A binder to this site on the DUF4406 domain-containing protein from Bacteroidales has to cover exposed aliphatic and aromatic side chains while accommodating the polar groups among them, including the backbone of a strand edge. All structures and binding changes described here were computed, and none was measured experimentally.

Target sequence: MKRAYISIPISGEDYNSQRDHATAIASKLKKQGYDVVTPFDIVKSVTTPYNEAMGKCVAGLLECEMIYLCKGWRNSKGCSAELQVALVYGLEVMIE

Starting minibinder, 63 residues: NSIFLSKVLNEFGKYVLAGDEAKAKGVLQFAKEQKPERAKTKDDIQMFDDVIDFMEIQIELMQ

Here is the predicted structure of the unmutated complex.
Amino acid sequence: MKRAYISIPISGEDYNSQRDHATAIASKLKKQGYDVVTPFDIVKSVTTPYNEAMGKCVAGLLECEMIYLCKGWRNSKGCSAELQVALVYGLEVMIE
Amino acid sequence: NSIFLSKVLNEFGKYVLAGDEAKAKGVLQFAKEQKPERAKTKDDIQMFDDVIDFMEIQIELMQ
């Protein structure tokens, strides 16, 4: 079973909306046979400093075989960084 | 077009990981050539531009 990481913009967006979107995507991917990890699974507190949250999310990403790029990824520093890590480490890429 | 661009990025990533700059540039050029025929809406144009811009930056970083 492949593990998928959901790369979704959070900074500058509505937190609850992005969490609901990631949840919906996770449900879809689970039905396709993926084990799914989201940033919201990894970092549960909205008060976690950005650098700590980013470090934890990259660690979680590197445990996955696929990165799923949600809409808006290009204008997100976090998503852009995650995609670069995924390419360097040979993860499969899927664009929403 | 998201399926096509996913395939583009997967092929691109293979060559980046291998350090094969020439083939990575080939994937970039292919995406540029396919854009006029495939990108028919504003959303599709933006999706192509996002992927192309990303690939251009990654190729520069291979230097």

Binder helix 1 lay against target L87, V88, V93 and I95, and helix 3 against target W73, R74, L83, Q84 and L87. Each variant carried edits to the best binder so far, the parent, and was compared with it.

V51F/F54I altered helix 3, where V51 grazed target W73 and I95 and F54 rested on target W73, L83 and L87. Predicted affinity fell sharply, and no reliable pose emerged. Moving the aromatic ring may have crowded one position and underfilled the other.

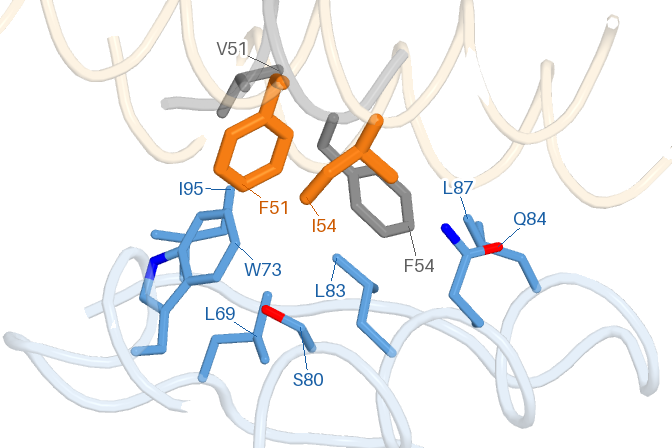
V51F/F54I near target W73, L83, L87 and I95, with old side chains gray, new ones orange and target residues blue. Each close-up shows one of several predicted models, with close polar atoms joined by dashes; the description keeps to bonds found in a majority of the models.

L17R replaced a helix 1 leucine that lay against target V88. The modelled interface improved, and this variant became the parent. Arginine kept that contact, reached target G90 and hydrogen-bonded to the backbone of target L87. Its long chain and donor-rich tip probably suit the end of this target helix, where carbonyls tend to lack partners.

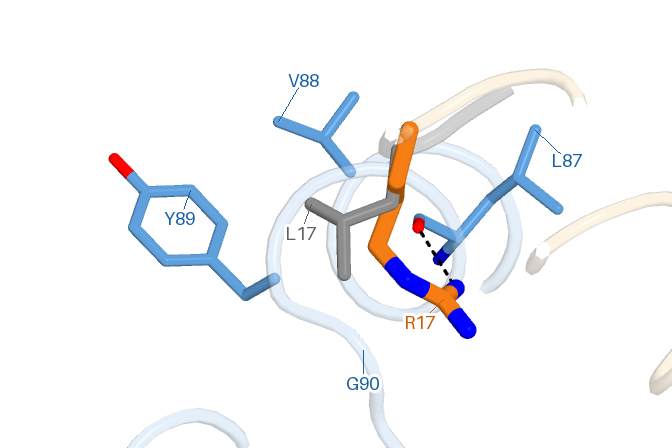
L17R beside target L87, V88 and G90.

R17M/M47Q exchanged that hydrogen-bonding arginine and a helix 3 methionine touching target I95. Predicted affinity fell. M17 retained only target G90, Q47 bonded to the backbone of target E96, and binder S2 lost target I95. The new bond apparently did not offset the losses.

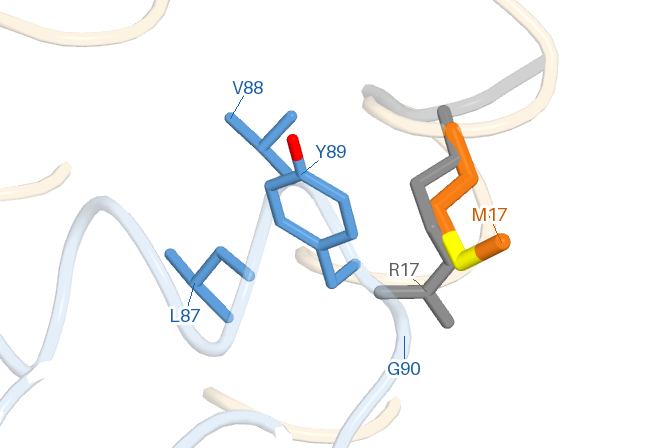
R17M beside target L87, V88 and G90.

S2I enlarged a helix 1 serine that sat against target I95. The modelled interface deteriorated markedly. Isoleucine only brushed target I95 and E96, suggesting that a branched, nonpolar side chain fits poorly at the start of this helix.

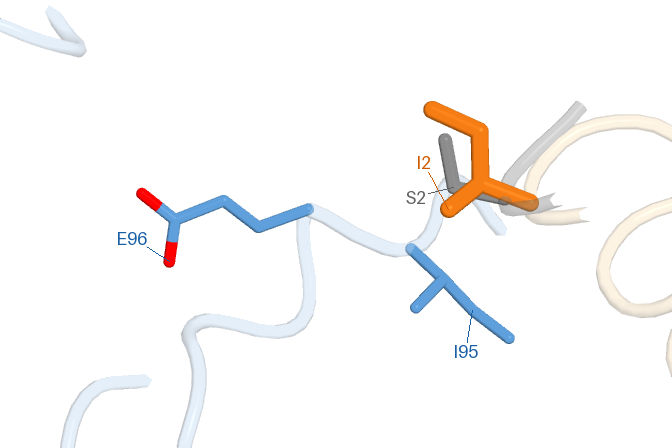
S2I near target I95 and E96.

S2H/F12I/F54M changed the same serine, a helix 1 phenylalanine grazing target L87, and the ring covering target W73, L83 and L87. A large fall in predicted affinity followed. The binder could not be placed with confidence, perhaps because two aromatic rings were gone, although no edit was isolated.

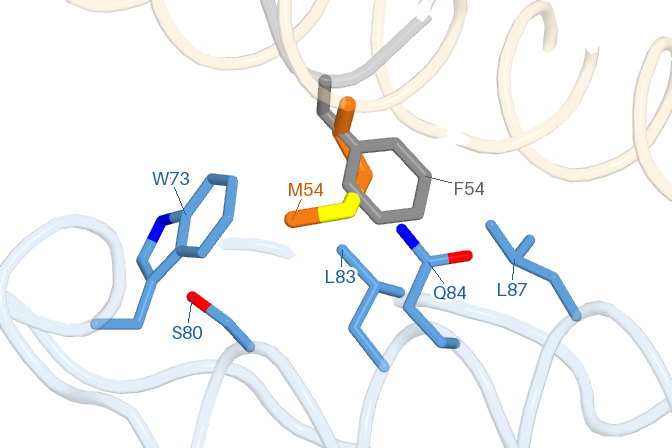
F54M among target W73, L83 and L87.

In helix 3, Q58M/L61Q replaced a glutamine hydrogen-bonded to target Q84 and a leucine in marginal contact with it. Predicted affinity rose substantially, and both edits were carried forward. Binder M58 and F54 now packed against target Q84, while Q61 remained peripheral. Nonpolar packing may be worth more here than an exposed hydrogen bond, but the gain belongs to the pair.

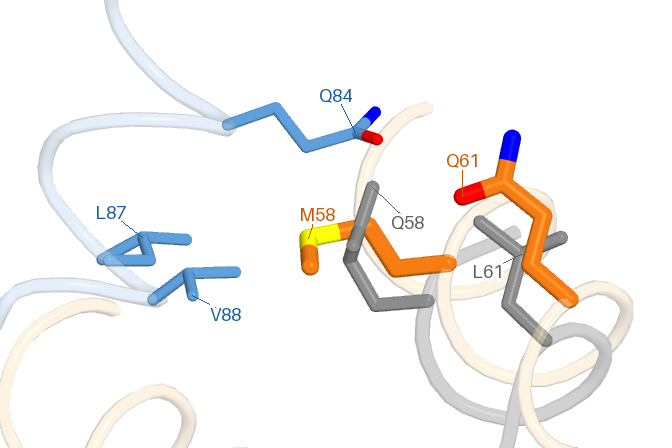
Q58M/L61Q near target Q84, L87 and V88.

F12M/G13D/F54V altered three residues around target L87: F12 rested on it, G13 skimmed it, and F54 covered it along with target W73, L83 and Q84. The modelled interface deteriorated severely, leaving no dependable pose. Lost aromatic surface and a carboxylate beside a hydrophobic patch were both plausible causes.

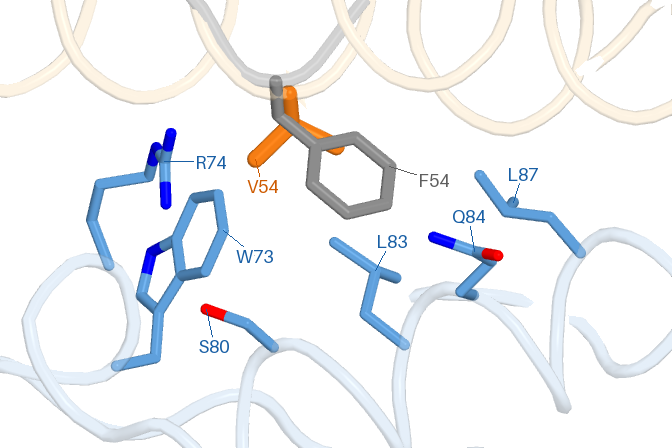
F54V, laid onto the parent's pose, among target W73, L83, Q84 and L87.

S2Y/S6L/R17M changed the serine packed against target I95, the serine bonded to that residue's backbone, and the arginine bonded to target L87. Predicted affinity fell steeply. The pose was uncertain, but neither leucine nor methionine could have supplied the side-chain hydrogen bonds they replaced.

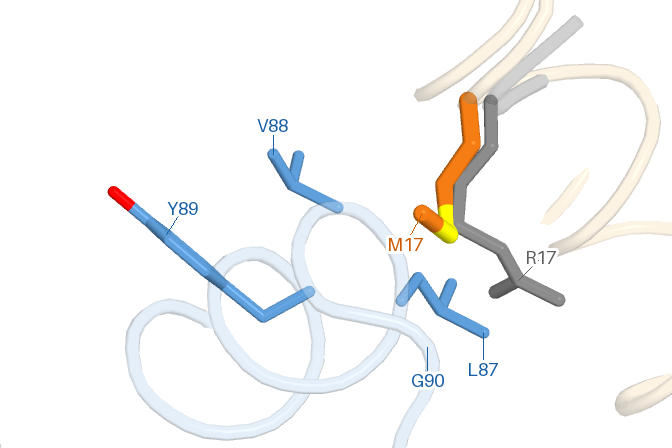
R17M with target L87, V88, Y89 and G90.

E37I replaced a helix 2 glutamate with no persistent target contact. Predicted affinity was essentially unchanged, and the parent was retained. Isoleucine also stayed clear of the target, consistent with a position outside the interface.

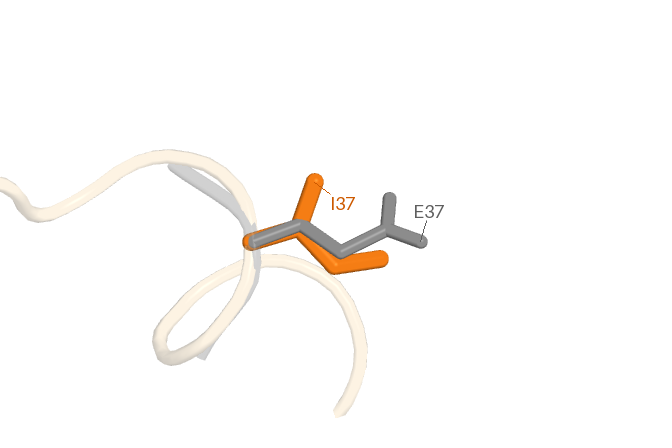
E37I, with no target residue close enough to draw.

R17L restored the starting leucine in place of the arginine contacting target L87, V88 and G90. The modelled interface deteriorated sharply. Leucine only skimmed those residues, supporting the inference that arginine's reach and backbone hydrogen bond mattered.

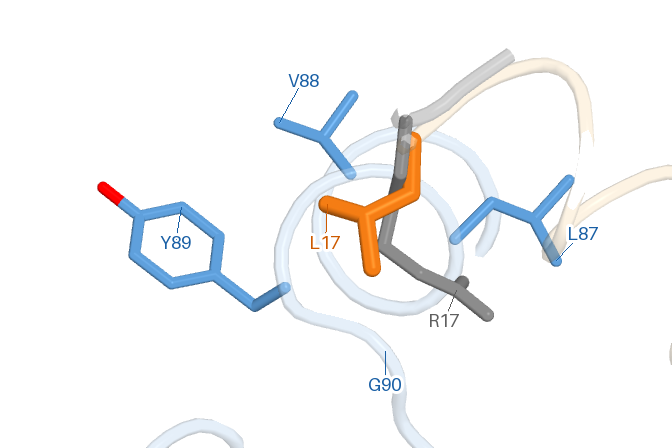
R17L beside target L87, V88 and G90.

L9K/R17E/D50L changed a helix 1 leucine on target V93 and I95, the arginine bonded to target L87, and a helix 3 aspartate against target W73 and R74. Predicted affinity fell far below the parent's, and no pose was trustworthy. Lysine probably put charge into a nonpolar contact, glutamate could not donate to a carbonyl, and leucine removed a charge complementary to target R74.

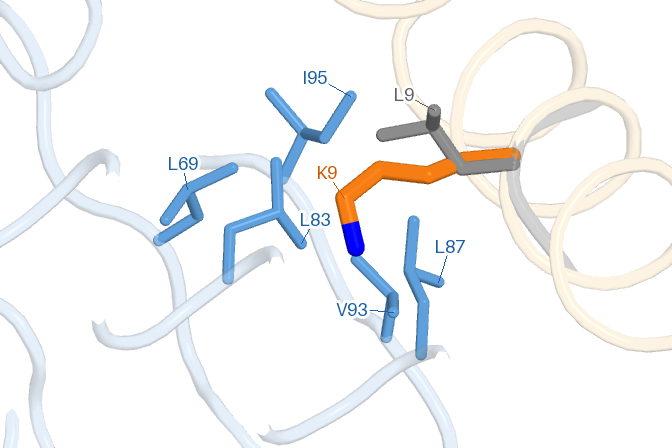
L9K, laid onto the parent's pose, near target L87, V93 and I95.

E21V/I57V/E60K involved E21 in helix 2 and E60 in helix 3, neither in steady contact, and I57, which grazed target R74. The modelled interface improved, making this variant the parent. None of the new residues engaged the target consistently, although binder M58 gained packing against target L87. The contacts did not explain how the edits helped.

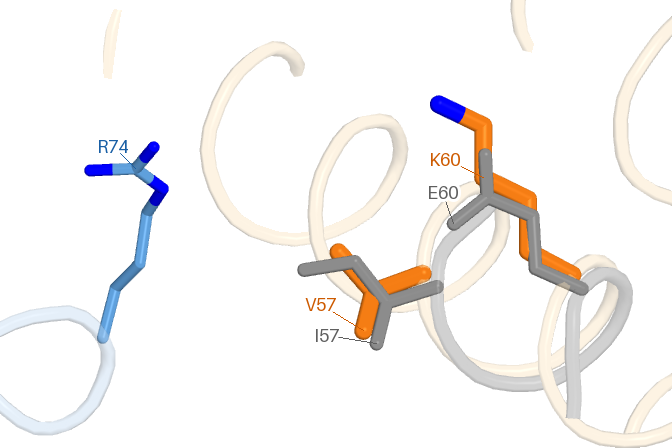
I57V/E60K with target R74.

R17A truncated the arginine spanning target L87, V88 and G90. Predicted affinity fell. Alanine merely brushed target L87 and V88, and binder M47 lost target I95. Binder V16 gained contact with target V88, perhaps partly compensating for the missing hydrogen bond.

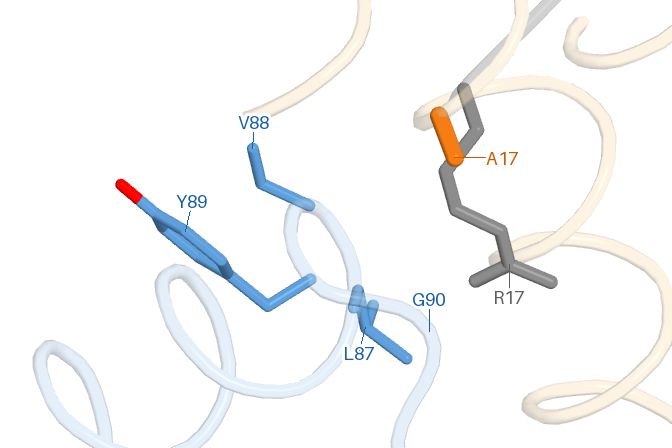
R17A beside target L87, V88 and G90.

L5F/G13K/Q61M replaced residues that lightly touched target I95, L87 and Q84, respectively. The modelled interface deteriorated greatly. F5 stayed marginal, M61 packed against target Q84, and K13 lay across target L87, G90 and L91, bonding to the L91 backbone and forming a salt bridge with target E92. However, binder R17 switched its backbone bond from target L87 to V88, and binder S2 left target I95. The added contacts may have displaced better ones.

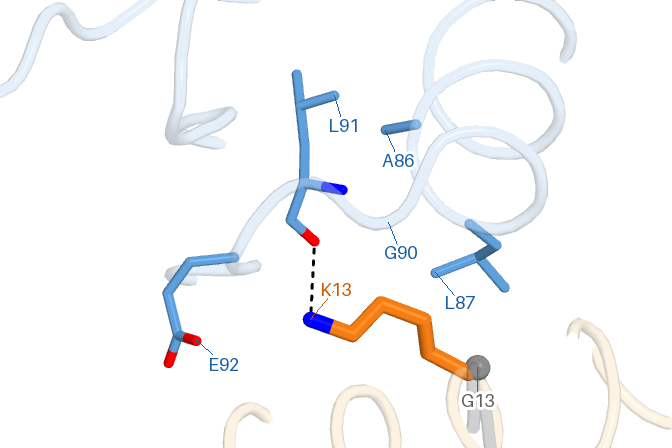
G13K among target L87, G90, L91 and E92.

N10I/Q61H changed a helix 1 asparagine that touched target V93 and bonded to its backbone, plus the glutamine grazing target Q84. A fall in predicted affinity followed. I10 kept the packing without the bond, H61 made no lasting contact, and binder M58 lost target L87. An unsatisfied strand edge may have contributed.

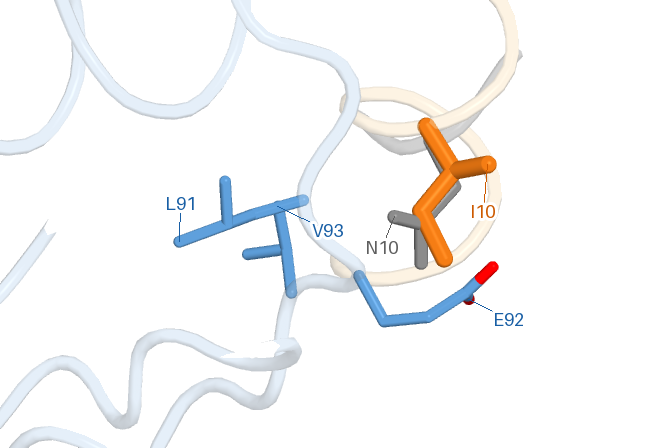
N10I near target L91, E92 and V93.

R17W/D50N/F54M replaced the arginine bonded to target L87, an aspartate salt-bridged to target R74, and the ring on target W73, L83, Q84 and L87. Predicted affinity fell sharply. W17 lay on target Y89 and G90 without the bond, and M54 touched target S80, L83 and Q84. N50 still touched target R74, but the salt bridges from binder positions 50 and 53 both vanished. Any of these changes could have been costly.

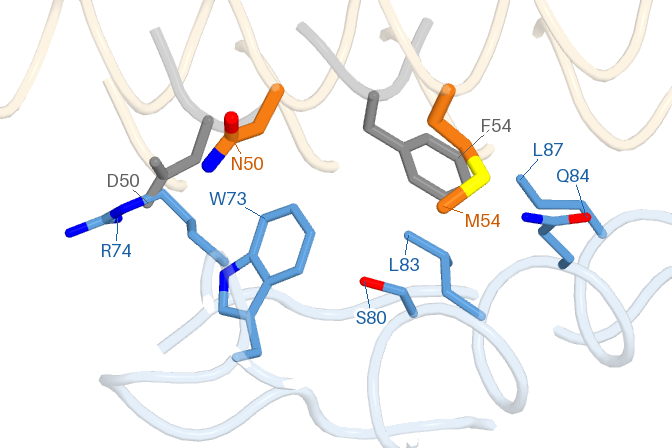
D50N/F54M among target W73, R74, S80, L83 and Q84.

N10Y/V16A/D53A altered the asparagine bonded to target V93, a helix 1 valine skimming target V88, and a helix 3 aspartate paired with target R74. The modelled interface deteriorated substantially. Y10 packed against target L91 and E92 instead, A16 had no stable contact, A53 only grazed target R74, and binder F12 lost target L87. Giving up both a backbone bond and a salt bridge probably outweighed the new packing.

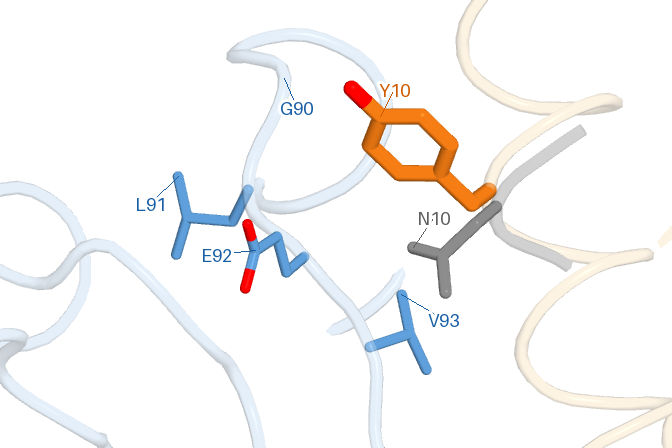
N10Y near target L91, E92 and V93.

The best design overall carried L17R/E21V/I57V/Q58M/E60K/L61Q. Its interface was confidently modelled, and its predicted affinity was far above that of the start.

Final sequence: NSIFLSKVLNEFGKYVRAGDVAKAKGVLQFAKEQKPERAKTKDDIQMFDDVIDFMEVMIKQMQ

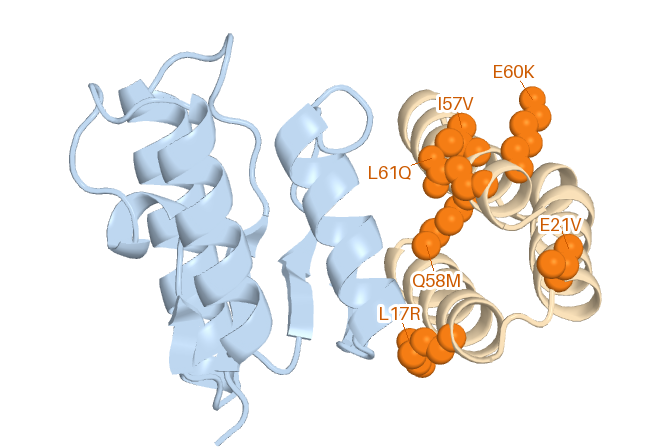
The final complex, with the target pale blue, the binder pale orange and side chains that differ from the start as orange spheres.

The predictions favored a hydrophobic center bordered by specific polar contacts. At the center, binder F54 covered target W73, L83, Q84 and L87, supported by nonpolar F12 and M58, while binder L9 and M47 covered target I95. At the border, the preferred binder residues were a small serine at 2, S6 and N10 bonding to the target strand backbone, arginine at 17 reaching the backbone of target L87, and acidic D50 and D53 facing target R74.

Single edits supported S2 and R17 directly. The other preferences rested on modelled contacts and combined edits, although every variant lacking F54 fared far worse. The predictions argued against removing that ring, making the backbone-bonding residues nonpolar, neutralizing the aspartates, or placing bulk at binder position 2 or charge at positions 9 and 13.